# Fitting a minibinder to an LprI-like protein

The starting design is a 91-residue minibinder: DDLDKLSPAELIQRVLDAARGPDIDDDDEDYEFMQLVEEILLGIAAGDLAKAAAKIRELQFNSKLFGKLSAESQATLTSIRVSLVRRVKAQ

It sits against a lysozyme inhibitor LprI-like N-terminal domain-containing protein from Agrobacterium bohemicum: MMILALVCPAGAANAQGVCGDAANQRAINECYGTLYKQADSQLQATYDSLRKKLTPEAATRLRDAQRAWVAYKENWCALQSSTVENGSMYPSVLAQCLTQLTNEQLERLTYQNTCVEDVDCWPKR

Structure prediction before any mutation:
Amino acid sequence: MMILALVCPAGAANAQGVCGDAANQRAINECYGTLYKQADSQLQATYDSLRKKLTPEAATRLRDAQRAWVAYKENWCALQSSTVENGSMYPSVLAQCLTQLTNEQLERLTYQNTCVEDVDCWPKR
Amino acid sequence: DDLDKLSPAELIQRVLDAARGPDIDDDDEDYEFMQLVEEILLGIAAGDLAKAAAKIRELQFNSKLFGKLSAESQATLTSIRVSLVRRVKAQ
Repeated sequence: MMILALVCPAGAANAQGVCGDAANQRAINECYGTLYKQADSQLQATYDSLRKKLTPEAATRLRDAQRAWVAYKENWCALQSSTVENGSMYPSVLAQCLTQLTNEQLERLTYQNTCVEDVDCWPKR
Repeated sequence: DDLDKLSPAELIQRVLDAARGPDIDDDDEDYEFMQLVEEILLGIAAGDLAKAAAKIRELQFNSKLFGKLSAESQATLTSIRVSLVRRVKAQ
């Protein structure tokens, strides 16, 4: 069930349609920037929830891994988007790269946030 | 050295290099730092140099975050902001 009025939808197909219909490249760029902010906010909320459930030792290890992942994400997407740095789509390519990596990390943390009684579950308090 | 001549991708890389690795213990402050850095990157990529410069100034005013950076990183970010402001005024 999608809560349209209170939470911006995060579906990739909806995001592609919304930004693909924008009037010009500046509007497309702003749209993809907004979609990144939404994905980033969702990841942060999931990370915060998971850290509170984990044992102190596991929470510390997750924090370290997440900080390394943030550095990886930023450097990777700076490199990946650099090939179009002279084009008007540069901010869209950068934002889409950031969004893709953020959604992949969100999937990993969401699994652990809801994980119960599986060998793969991280230690919880 | 000649920040006024860097391409957008080169500026973004200099920002990332300067912003590398402050040890921010507070999770909310660490997240805020990441958000400010990424807003600088997106502003540069968009050619919205005034927005990028404003985000660096916002970071500078946050003494808790800015103070965790090395003196070299602080100087580099300040010089980048000066370069961005010069580019904006030249337009």

The binder's first helix lies against target N75, E85 and Y90. An acidic loop passes target R63 and R67, and the second helix runs from target R51 past Y36 to P91 and L94. All structures and outcomes here come from computation, not measurement. Each trial edits the incumbent, the best binder so far.

## The two helices

What follows from E to H at position 38 with D to N at position 48? Binder E38 hydrogen-bonds to target Y36 and pairs with K73, while loop residue D48 grazes target R26. Predicted binding is greatly reduced, and no reliable pose emerges. Losing E38's bonds is a plausible cause, though the edits are not separated.

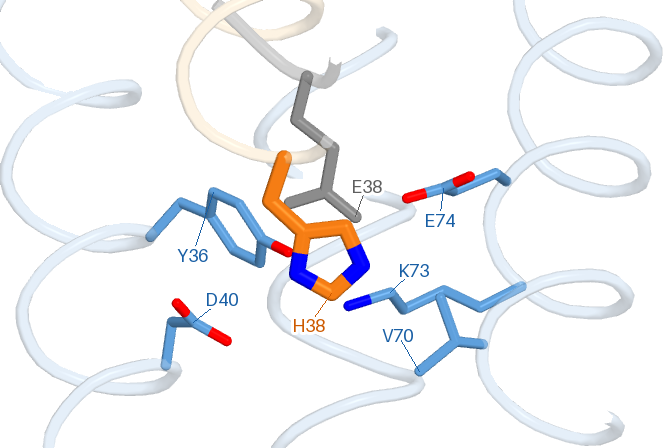
E to H at position 38 near target Y36 and K73, with the old side chain gray, the new orange and target residues blue. Only one of the repeated predictions is pictured each time, with dashes for its possible hydrogen bonds; only those that persist from model to model count as bonds in the text.

Does E to D at position 39, shortening the second-helix partner of target K37, matter? Predicted binding is improved, and this becomes the incumbent. The salt bridge persists, so the contacts leave the gain unexplained.

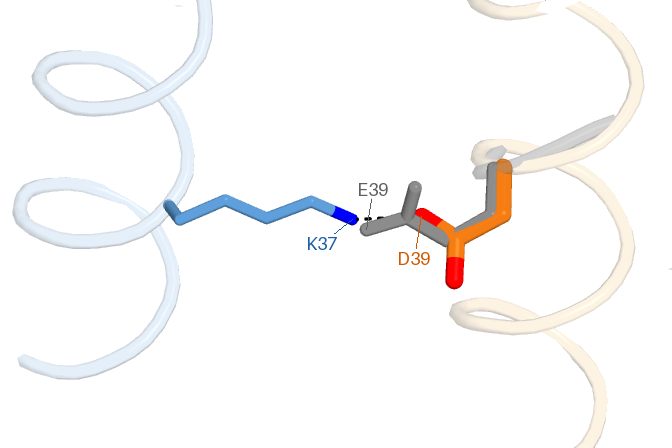
E to D at position 39, beside target K37.

What about A to R at position 9, where the first helix meets target S82 and E85? The edit is predicted to be damaging. Arginine adds a salt bridge to E85, but binder Q13 and D23 lose their links to target N75 and R67, perhaps because its bulk shifts the binder.

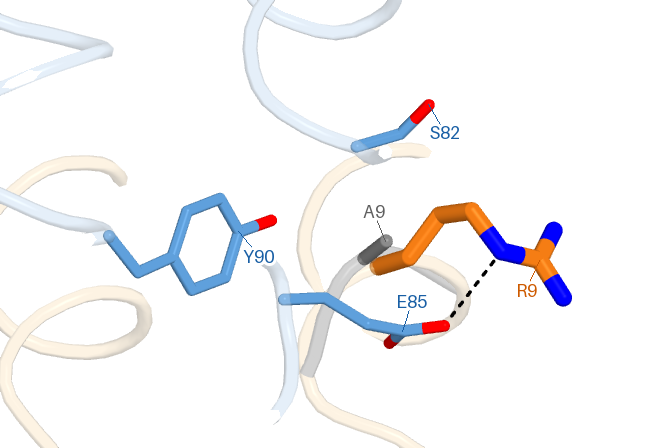
A to R at position 9, with target S82, E85 and Y90.

How does R to L at position 20 fare with M to R at position 34? Binder R20 brushes target N75 from the loop, and M34 rests on target V70. The pair is predicted to stabilize the complex and is carried forward. L20 finds no lasting partner, while R34 keeps V70, pairs with target D40 and hydrogen-bonds to Q44. Those bonds may help, but neither edit is isolated.

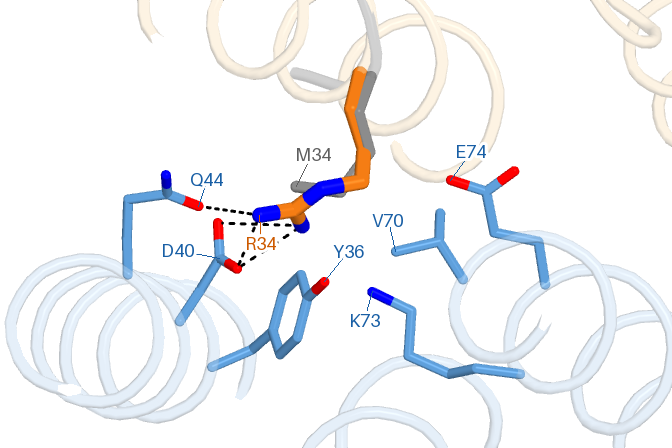
M to R at position 34, near target D40, Q44 and V70.

What of I to S at position 12 with L to F at position 41? Binder I12 leans on target Y90, and L41 skims target L94. Predicted binding is sharply reduced, with no dependable pose. Serine may be too small and polar to cover the tyrosine ring.

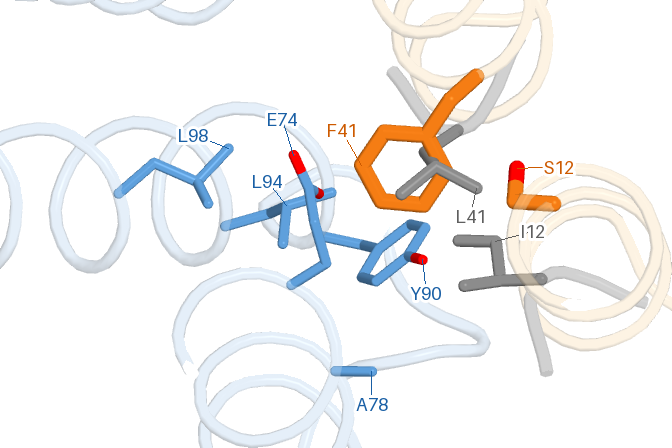
I to S at position 12 and L to F at position 41, near target Y90 and L94.

Is there room for A to S at position 45, against target Y90 and P91? Predicted binding is essentially unchanged, so the incumbent stays. Serine keeps both contacts, probably because it is nearly as small.

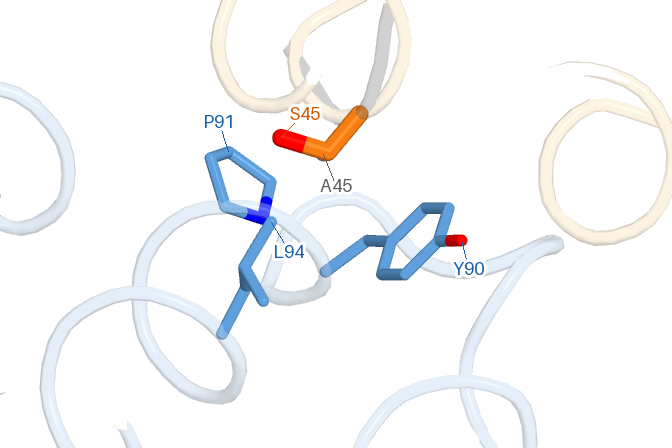
A to S at position 45, with target Y90, P91 and L94.

What happens with P to M at position 8 and I to F at position 12, both resting on target Y90? They are predicted to destabilize the complex severely. M8 makes no stable contact, F12 meets target L94 instead, and binder S7 and A9 lose their hydrogen bonds to target E85. The first helix appears unseated.

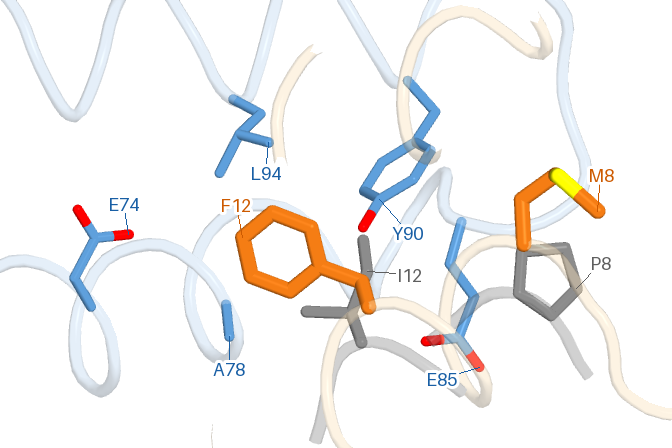
P to M at position 8 and I to F at position 12, near target E85, Y90 and L94.

And D to E at position 25 with L to F at position 41? Binder D25 pairs with target R63, while L41 hardly reaches target L94. The combination is predicted to be tolerated, but is not kept. E25 loses the salt bridge and F41 settles against target E74 and L94, possibly an even trade. This points to serine 12 as the earlier problem.

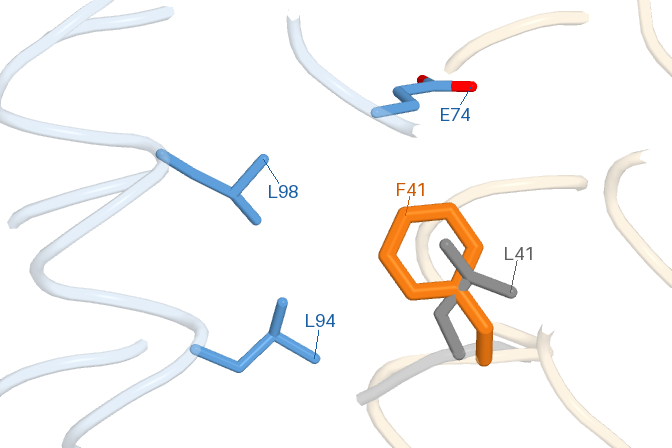
L to F at position 41, with target E74, L94 and L98.

How does the first helix take I to Y at position 12 and L to N at position 16? The isoleucine covers target Y90, the leucine target E74 and N75. Predicted binding is greatly reduced. Y12 and N16 hydrogen-bond to E74 and N75 respectively, yet the bonds to target E85 disappear again. New polar contacts seem a poor substitute for the original fit.

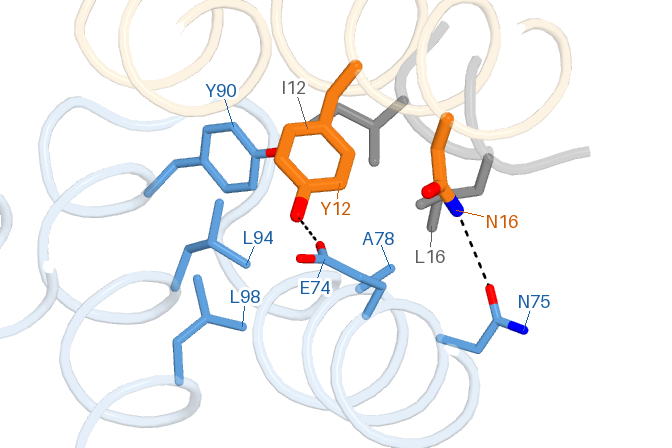
I to Y at position 12 and L to N at position 16, near target E74, N75 and Y90.

## The acidic loop and its flanking helices

What comes of D to N at position 27 and Y to N at position 31? Binder D27 pairs with target R51, and Y31 lies on target Q44 and D40, hydrogen-bonding to the latter. The edits are predicted to be highly damaging, leaving the pose uncertain. The lost charge, the lost ring or both could be responsible.

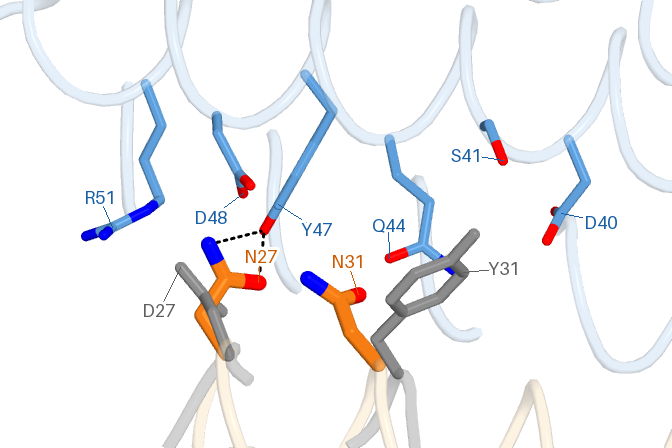
D to N at position 27 and Y to N at position 31, near target D40, Q44 and R51.

What if Y to S at position 31, facing target D40 and Q44, accompanies A to L at position 45, facing target Y90 and P91? Predicted binding is again much reduced, without a trustworthy pose. One edit may leave a gap while the other crowds a tight spot.

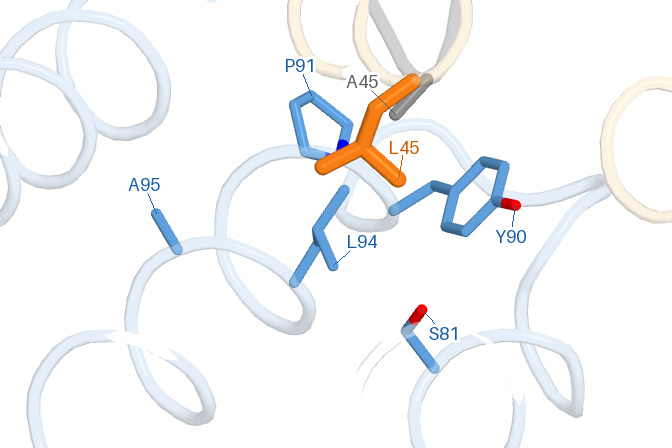
A to L at position 45, overlaid on the incumbent's pose near target Y90, P91 and L94.

Does L to F at position 16 suit the spot against target E74 and N75? This edit alone is predicted to destabilize the complex strongly. No convincing pose results, suggesting that the rigid ring cannot fit where leucine does.

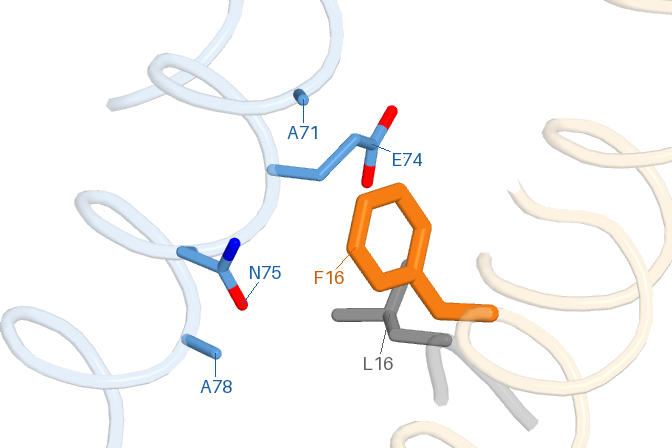
L to F at position 16, among target A71, E74, N75 and A78.

What does I to D at position 24 do, where the loop's backbone hydrogen-bonds to target R63? Predicted binding is about unchanged, and the incumbent stands. Aspartate adds a salt bridge and a backbone bond to target R67, but the cost of shedding water may cancel their benefit.

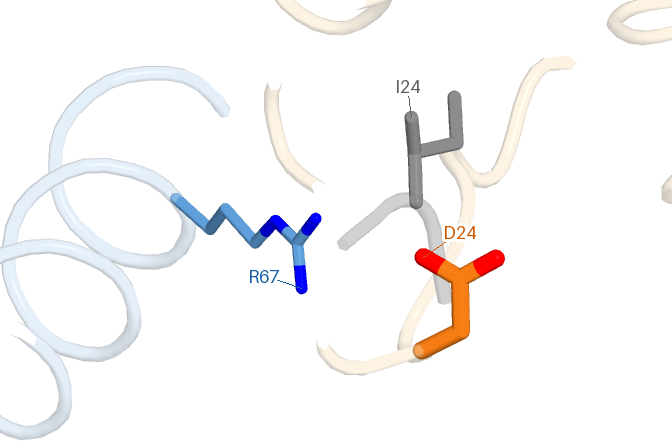
I to D at position 24 beside target R67, with the old binder overlaid on the new pose.

How about A to V at position 9 with D to S at position 30? Binder A9 nestles against target S82 and E85, and D30 pairs with target R67. Predicted binding is reduced. V9 keeps its partners, S30 gives up the bridge, and binder I12 and Q13 part from target Y90 and N75. As with arginine, bulk at position 9 may displace the helix, though S30 could contribute.

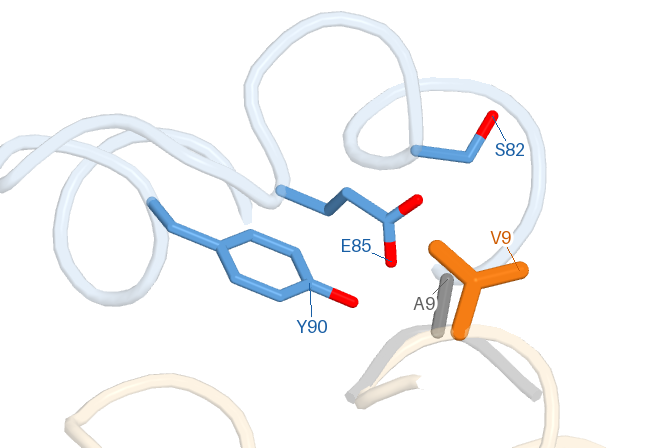
A to V at position 9, with target S82, E85 and Y90.

## Along the second helix

What results from D to Y at position 30 and L to F at position 42? The aspartate pairs with target R67, and the leucine touches target L94 and A95. Together the edits are predicted to be advantageous, and both enter the incumbent. Y30 lies against R67, while F42 additionally reaches target Y36 and L98. Fuller hydrophobic packing is a likely reason, though the credit cannot be divided.

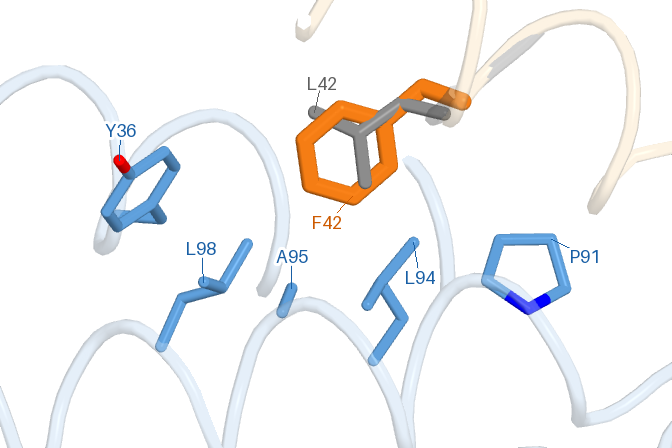
L to F at position 42, among target Y36, L94, A95 and L98.

What about L to V at position 20, which grazes target A71, with D to E at position 39, which pairs with target K37? Predicted binding holds level, and neither is adopted. V20 has no consistent contact and E39 keeps the bridge. Aspartate's earlier advantage may depend on context or be offset here by valine.

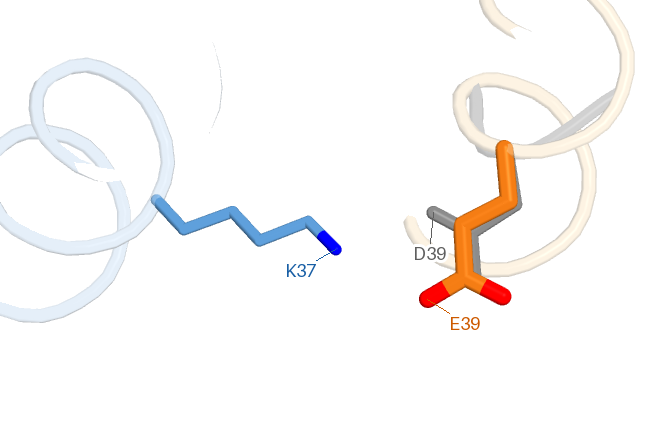
D to E at position 39, beside target K37.

Does A to F at position 46, at the fringe of target P91, make a difference? It is predicted to be tolerated, and the incumbent remains. The ring reaches target R26, N29, E30 and P91, but this largely polar rim may offer it little reward.

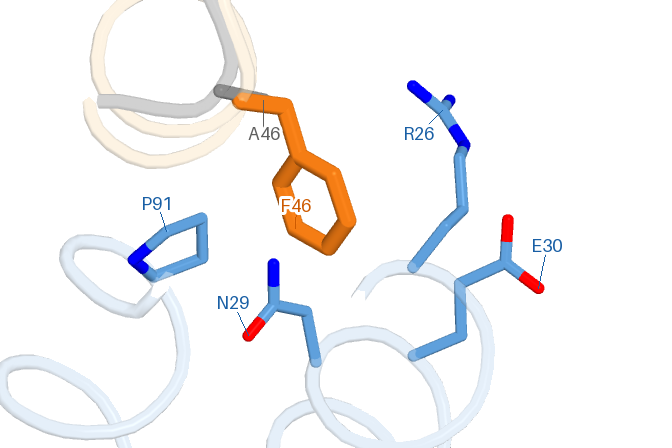
A to F at position 46, with target R26, N29, E30 and P91.

Where do S to N at position 7 and A to K at position 45 lead? Binder S7 hydrogen-bonds to target E85, and A45 abuts target Y90 and P91. Predicted binding is steeply reduced. K45 gains target S81 and L94, but N7 loses E85 and binder I12 leaves Y90. Lysine may pry the first helix away, or asparagine may loosen its anchor.

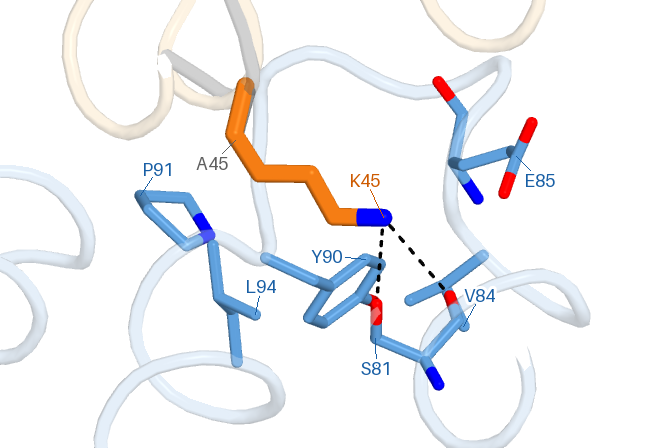
A to K at position 45, near target S81, Y90, P91 and L94.

## The whole interface

The best design overall is: DDLDKLSPAELIQRVLDAALGPDIDDDDEYYEFRQLVEDILFGIAAGDLAKAAAKIRELQFNSKLFGKLSAESQATLTSIRVSLVRRVKAQ

It carries R to L at position 20, D to Y at position 30, M to R at position 34, E to D at position 39 and L to F at position 42. Predicted binding is greatly improved over the start, and the interface is modelled with confidence.

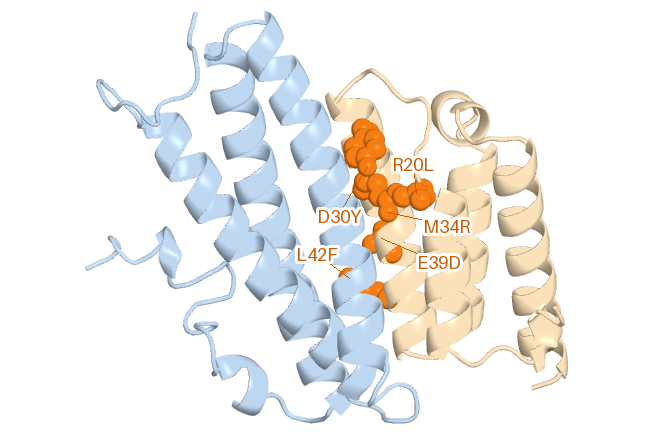
The final complex, with the target pale blue, the binder pale orange and the changed side chains as orange spheres.

What does this target want? In the first helix, the predictions favor a small A9 and aliphatic I12 and L16, with nearby S7 bonded to target E85. In the second, they favor acids at 27, 38 and 39 facing target R51, K73 and K37, tyrosine at 31, and alanine or serine at 45. Arginine at 34 near the target's acids and aromatic rings at 30 and 42 also appear favorable, although these, like several other preferences, rest on paired edits.

The predictions argue against bulk at 9, 16 or 45, and against polar or aromatic replacements at 12. Extra contacts from the loop or rim bring little, and a new hydrogen bond or salt bridge does not appear to repay disturbing the first helix.